Mutating a minibinder against a DUF3224 domain-containing protein

The starting design is a 66-residue minibinder that lays one strand alongside a strand of its target, a DUF3224 domain-containing protein from Mycobacteriaceae, and rests its first helix on a largely hydrophobic surface nearby. Nothing here is measured in a lab: the structures and the effect of every mutation are computed.

Target sequence: MTTQINALFEIASWDETPFEDGDSEGDEETKLTEALVKKRYSGDIDATSTTKWLMAYAPDKSATYVGVEHVTGIVGGRRGGLVLMHDGKFTDGVATAVIRVVSGTGELAGATGSGTFRADPAGSVVLDLDG

Starting design: QRKRYRLKIEATGISVPAIMRLRWLLRNDDEDEDVTIKDDGDGDPDSAARRAARAIARLERRLRRQ

Computed backbone of the complex, before any changes:
């Protein structure tokens, strides 16, 4: 049985630093950073999370990012932790990502599934949890 | 010389697209510049978002003059 989870989020903190020294000039270079991002969820998720993203910002003002997120709290009425993987892009002022459910703990033990992340600018996550 | 530009936000009300836009506008160049945005404790939830918007506008104007 797949349960659809719909949640909104707000950013609580964002700490981003280049992880590669830039010795090139101009907007012809991709910029590589790492971001530690904390979120607060509402809606079908009542939880906080920590995300580590690796970011690649392109000269055309777009970006690609990947990373992992650890959600702790209540997800669809189940208390526990959930680890999510993000594979995303930022284009035309919109950030989106495909989400895979990696693992769960507590009442979320054994959780699998997928989802989407979107910010345009309002932040939201949709998860489809199996089991 | 190595230069590192940190972007640190400890505030609510700033959207992901605004943060990513701000990060893109921060470039490695000869100037050593970090950007920090925090809630200033005045109870205005839009204060940090307005500071982020002003920072974006300033950096965009600087880019056009280059």
């Amino acid at each position: 049985m797949t349960t659809q989870i719909n949640a909104l989020f707000e950013i609580a903190s964002w700490d981003e630093t280049p992880f590669e020294d830039g010795d090139s000039e101009g907007d012809e270079e991709t910029k590589l950073t790492e971001a530690l991002v904390k979120k607060r969820y509402s809606g079908d998720i009542d939880a906080t999370s920590t995300t580590k993203w690796l970011m690649a910002y392109a000269p055309d003002k777009s970006a690609t990012y990947v990373g992992v997120e650890h959600v702790t709290g209540i997800v669809g009425g189940r208390r526990g932790g959930l680890v999510l993987m993000h594979d995303g892009k930022f284009t035309d002022g919109v950030a989106t990502a495909v989400i895979r459910v990696v693992s769960g703990t507590g009442e979320l033990a054994g959780a699998t599934g997928s989802g989407t992340f979107r910010a345009d600018p309002a932040g939201s996550v949709v998860l489809d949890l199996d089991g | 010389q190595r230069k590192r530009y940190r972007l640190k936000i400890e505030a609510t009300g700033i959207s992901v697209p605004a943060i990513m836009r701000l990060r893109w506008l921060l470039r490695n160049d000869d100037e050593d510049e970090d950007v920090t945005i925090k809630d200033d404790g005045d109870g205005d939830p839009d204060s940090a978002a307005r500071r982020a918007a002003r920072a974006i506008a300033r950096l965009e104007r600087r880019l056009r003059r280059q």

Binder L7, I9 and A11 form backbone hydrogen bonds with target E16, W14 and A12, respectively, and binder R6 makes a salt bridge with target D15. On the helix, V16, P17, I19, M20, R23 and W24 face a patch that includes the target's W14, Y57, Y65 and F90. Each round mutates the parent, the best binder so far, and is judged against it.

In round 1, the predicted outcome of L7->M/I9->L is a loss of binding. Both positions keep their backbone hydrogen bonds, and both new side chains touch target W14. However, binder P17 loses target F90, and binder M20 loses target W53 and M55, so the extra packing along the strand may come at the helix's expense. The starting design remains the parent.

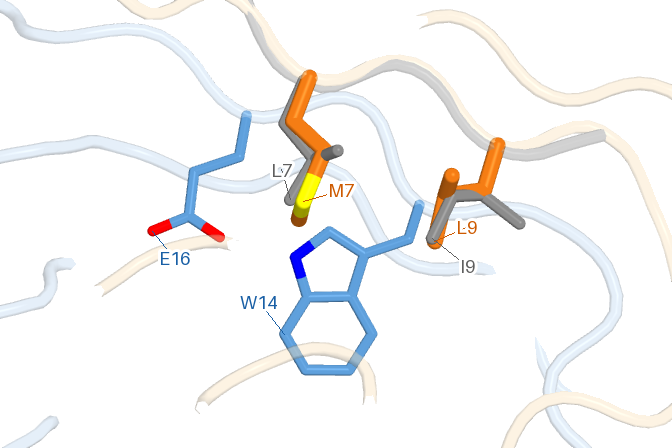
L7->M/I9->L beside target W14 and E16, with old side chains in gray, new ones in orange and target residues in blue. Here and below, any dashes link polar atoms that lie close in one sampled model; the text goes by what most predictions agree on, which may be fewer bonds.

Should L7->H be made, as in round 2, recognition of the target is expected to deteriorate sharply. Leucine pairs through its backbone with target E16, whereas the histidine variant cannot be placed reliably. Histidine offers the same backbone groups, which suggests that the side chain matters too. The mutation is dropped.

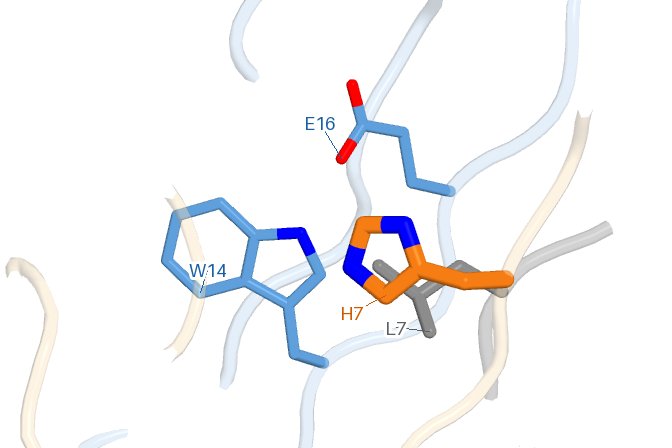
L7->H with target W14 and E16.

If the binder takes on Q1->S/R27->A in round 3, its modelled engagement is enhanced. Position 1 has no lasting contact before or after. Binder R27 lies against target D27, while alanine instead touches target K31 and hydrogen bonds to it through the backbone. The smaller residue may let this end of the helix settle, although binder M20 loses target W53 and A95. Neither mutation is tested alone, and both enter the new parent.

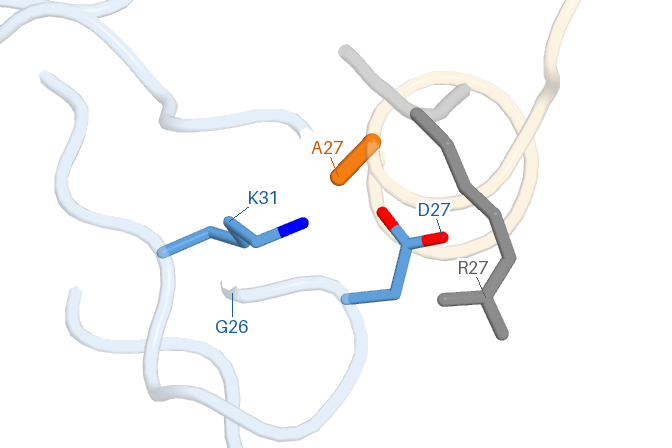
R27->A with target G26, D27 and K31.

Round 4 tries I9->Y/M20->V, and the computed call is greatly weakened binding. Tyrosine keeps the backbone bond to target W14 but loses isoleucine's packing there. Methionine reaches target W14, M55, Y57, Y65 and F90, of which valine retains only W14 and F90. Valine is probably too short for this pocket, though either mutation could be responsible, and neither is kept.

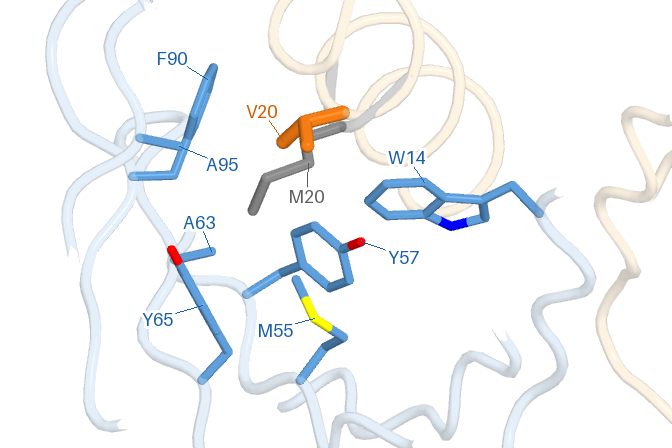
M20->V among target W14, M55, Y57, Y65 and F90.

In round 5, W24->Y/N28->Q is predicted to make the design bind worse. Tyrosine still lies against target Y57 and K61, but hydrogen bonds to the backbone of target P59 where tryptophan used A58. Position 28 only grazes the target in either form. Binder A27 also loses its hold on target K31, hinting that the helix shifts. The parent stands.

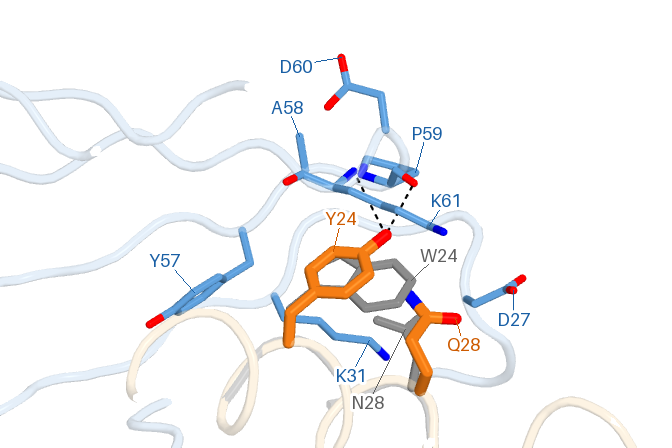
W24->Y/N28->Q near target D27, K31, Y57, A58, P59 and K61.

The outcome computed for I9->A/S15->Q in round 6 is a large loss of binding. In the parent, I9 pairs with and packs against target W14, and S15 rests on target P121. Alanine removes hydrophobic surface and glutamine adds bulk just ahead of the helix, but without a dependable bound structure the cause stays open. Both are discarded.

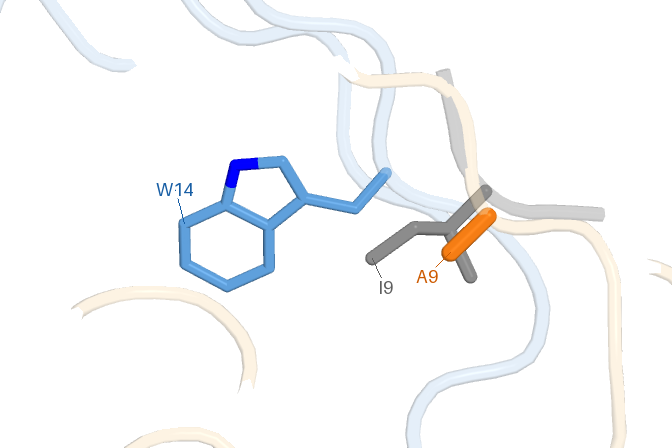
I9->A next to target W14.

With M20->Y in round 7, predicted recognition deteriorates severely. Tyrosine keeps most of methionine's neighbours, exchanging target Y57 for A95. Binder R23 gains a hydrogen bond to target Y57, but binder V16 loses target W14, and binder W24 loses its bond to target A58. Fitting a ring tipped with a polar hydroxyl into this pocket may displace the helix. Methionine stays.

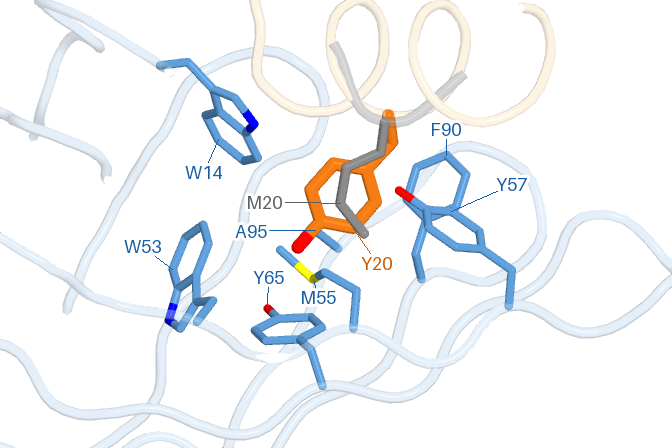
M20->Y among target W14, M55, Y57, Y65, F90 and A95.

If the binder takes on L7->N/E10->K in round 8, its engagement is expected to be impaired. Asparagine loses the backbone bond to target E16 and only brushes the surface. Lysine, replacing a glutamate with little contact, forms a salt bridge with target D15, but binder R6 loses its own. The result appears to be one bridge traded for another and a looser strand pairing, and the parent is retained.

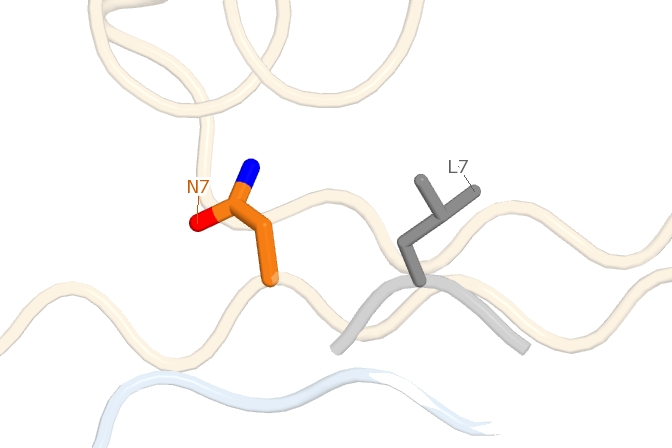
L7->N, with the old binder laid onto the new pose.

For M20->F/D39->Q in round 9, the call is improved predicted binding. Phenylalanine keeps target M55, Y57, Y65 and F90, gives up W14, and adds A63 and A95. Binder position 39 has no stable contact in either form. A nonpolar ring plausibly fills the pocket without the cost of tyrosine's hydroxyl, although a contribution from D39->Q cannot be excluded. Both mutations are carried forward.

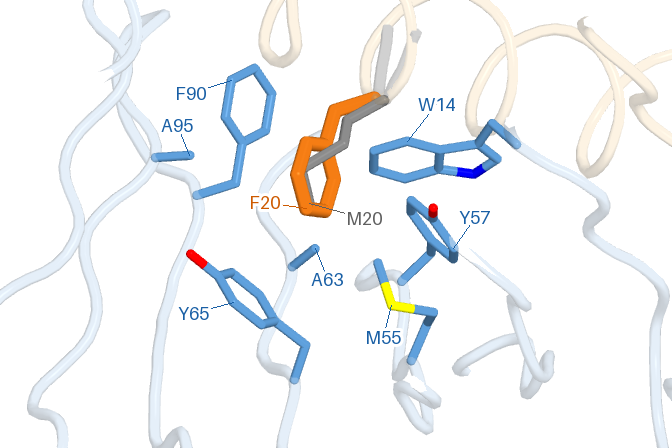
M20->F among target M55, Y57, A63, Y65, F90 and A95.

In round 10, R23->K makes the design bind far worse in the prediction. Lysine preserves arginine's salt bridge with target E16 and its contact with Y57, and adds packing on target W14 and a hydrogen bond to Y57. Next door, however, binder W24 loses both target Y57 and its bond to A58. The local gains may come at the price of unseating the tryptophan, and the mutation is not kept.

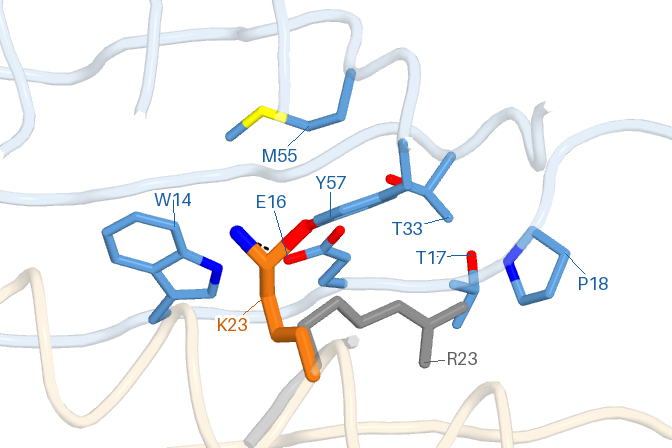
R23->K near target W14, E16 and Y57.

The predicted result of I14->L/R23->K in round 11 is a large loss of binding. The parent's I14 only skims target I11, while its R23 bridges to target E16. The variant has no trustworthy placement. Since the lysine already fares badly alone, this says little about leucine at position 14. The parent is unchanged.

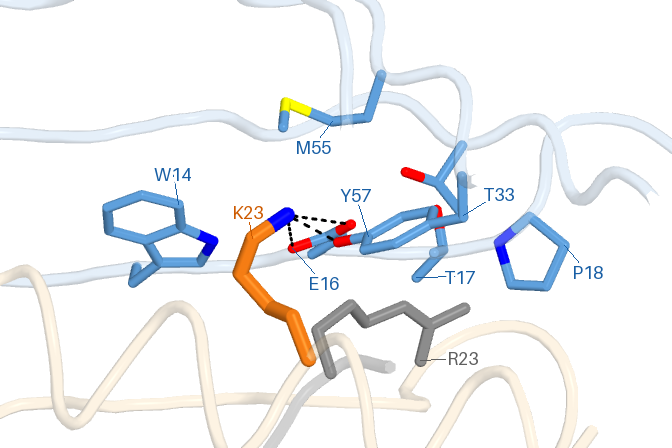
R23->K with target W14, E16, M55 and Y57.

Should Y5->F/V16->I be made, as in round 12, modelled recognition deteriorates. Either ring at position 5 rests on target P18. Isoleucine keeps valine's contacts with target F9, I11, W14 and A119 and adds F117, while binder F20 gains target W14. The contacts do not explain the decline, and the pair is set aside.

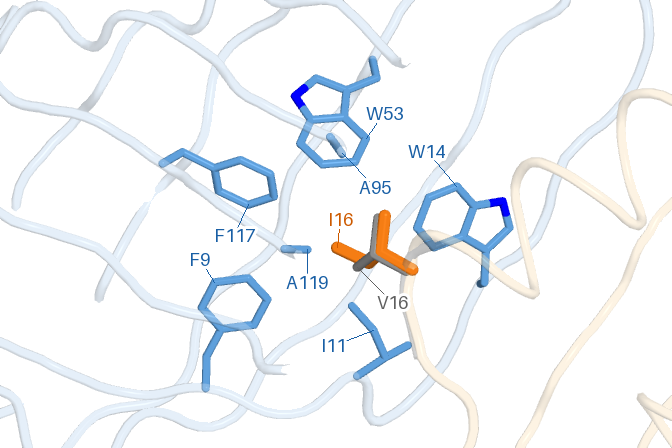
V16->I among target F9, I11, W14, F117 and A119.

If the binder takes on E10->R/F20->K in round 13, its engagement is predicted to be badly impaired. Binder E10 hardly meets the target, but F20 sits among target M55, Y57, Y65 and F90. No reliable complex emerges. Placing a charge in that hydrophobic pocket is the likelier problem, though it is not tested separately. Neither mutation is kept.

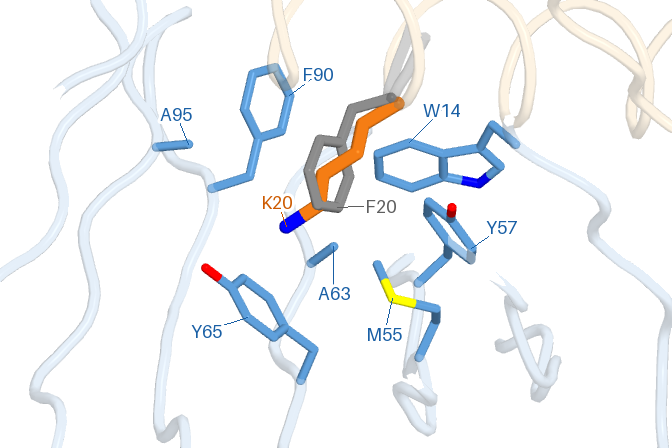
F20->K among target M55, Y57, A63, Y65, F90 and A95.

Round 14 tries A11->Y/P17->F, and computed binding is greatly weakened. In the parent, A11 pairs with the backbone of target A12, and P17 nestles among target F90, G93, A119 and P121. Large rings may not fit where these compact residues sit, but the variant's position is too uncertain to show a clash. Both are dropped.

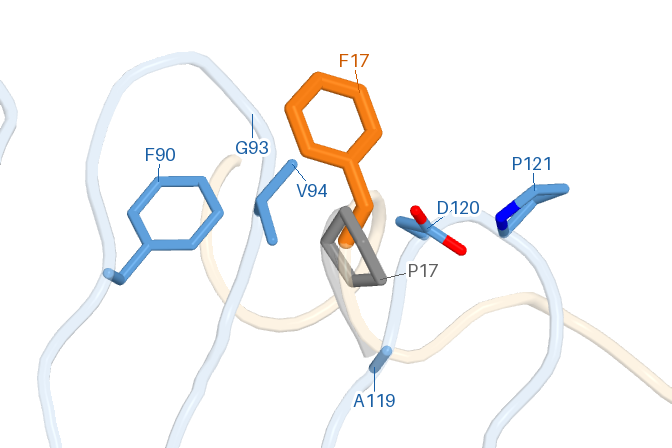
P17->F near target F90, G93, A119 and P121.

In round 15, I19->F is expected to make the design bind much worse. The ring touches target I11 and W14, as isoleucine does. Although binder K8 gains a salt bridge with target D15 and binder F20 reaches W14, binder I9, V16 and P17 lose target W14, F9 and F90, respectively. The extra bulk seems to pry its neighbours away, and isoleucine stays.

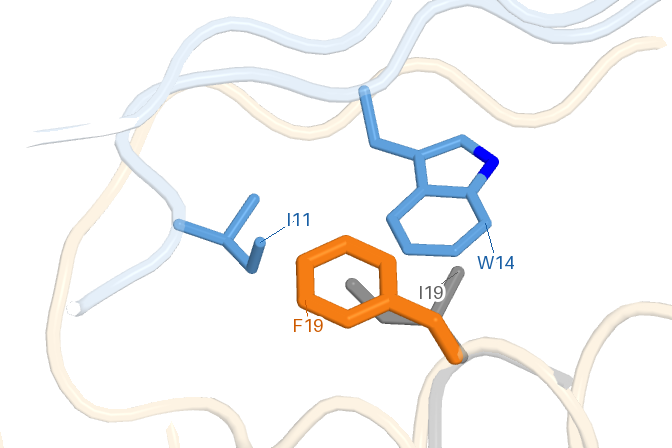
I19->F against target I11 and W14.

The outcome of A11->G/I19->M in round 16 is a large predicted loss of binding. The parent's A11 bonds to target A12 and its I19 covers target I11 and W14, but the variant finds no convincing bound arrangement. Glycine loosens the backbone and methionine is more flexible than isoleucine, so either could unsettle this region. The parent stands.

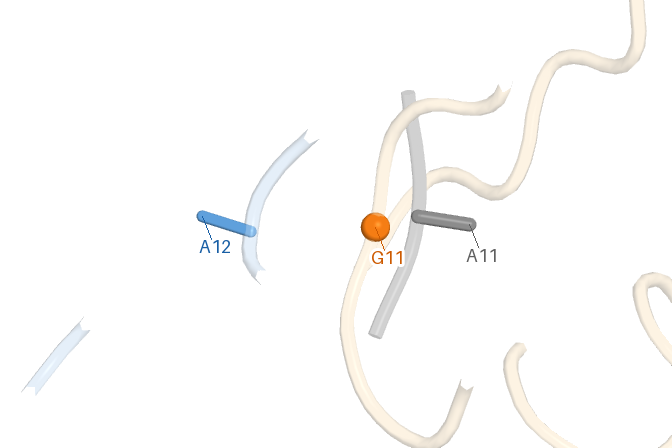
A11->G beside target A12.

With R23->S in round 17, recognition of the target is predicted to improve. Serine replaces the salt bridge to target E16 with a hydrogen bond and still touches target Y57. Binder F20 gains target W14, and binder R2 forms a salt bridge with target D21. Some contacts lapse, including binder V16 with target W14 and the hydrogen bond from binder A27 to target K31. A small polar residue may satisfy E16 while leaving binder W24 undisturbed, as lysine does not. The mutation is kept.

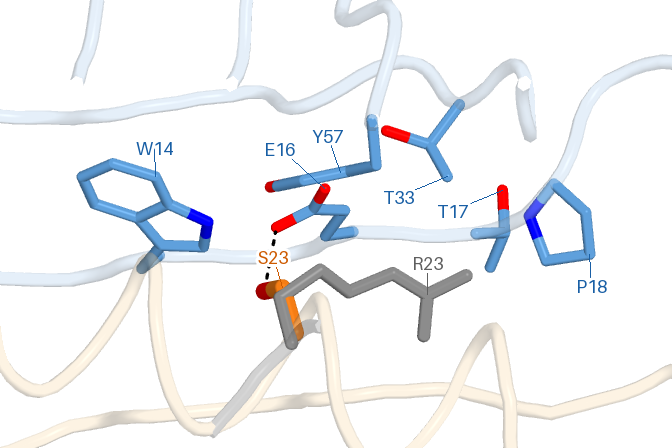
R23->S near target W14, E16 and Y57.

The best design overall carries Q1->S/M20->F/R23->S/R27->A/D39->Q. It is predicted to bind far better than the starting design, and its interface is modelled with confidence.

Final design: SRKRYRLKIEATGISVPAIFRLSWLLANDDEDEDVTIKQDGDGDPDSAARRAARAIARLERRLRRQ

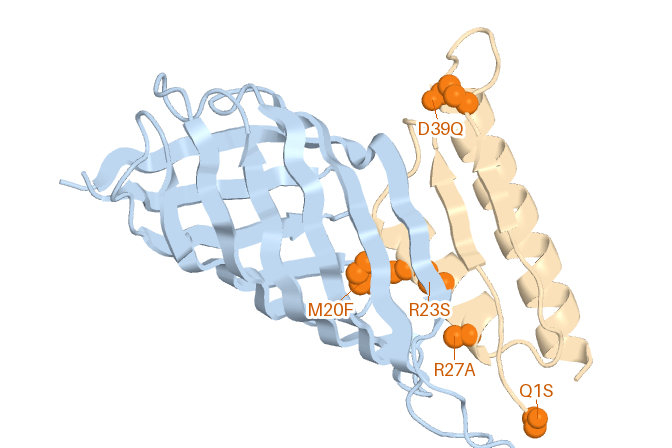
The whole final complex, with the target in pale blue, the binder in pale orange and side chains that differ from the start as orange spheres.

Against this target, the predictions favor a binder that keeps both its strand pairing and its helix packing. Binder L7, I9 and A11 supply the backbone bonds to target E16, W14 and A12, and every variant that alters them fares worse, although only position 7 is changed alone. Binder R2 and R6 offer positive charges to target D21 and D15.

On the helix, the predictions favor compact hydrophobic residues at V16, P17 and I19, and a large nonpolar side chain at position 20, with phenylalanine in the best design facing target M55, Y65 and F90. They also favor serine at 23 beside target E16, tryptophan at 24 bonding to the backbone of target A58, and probably a small residue at 27 near target K31. The clearest things to avoid in the binder are histidine at 7, phenylalanine at 19, tyrosine at 20 and lysine at 23. Paired mutations also cast doubt on a short or charged residue at 20 and on bulky rings at 11 and 17. A new contact is a poor guide on its own, especially when it costs neighbouring residues theirs.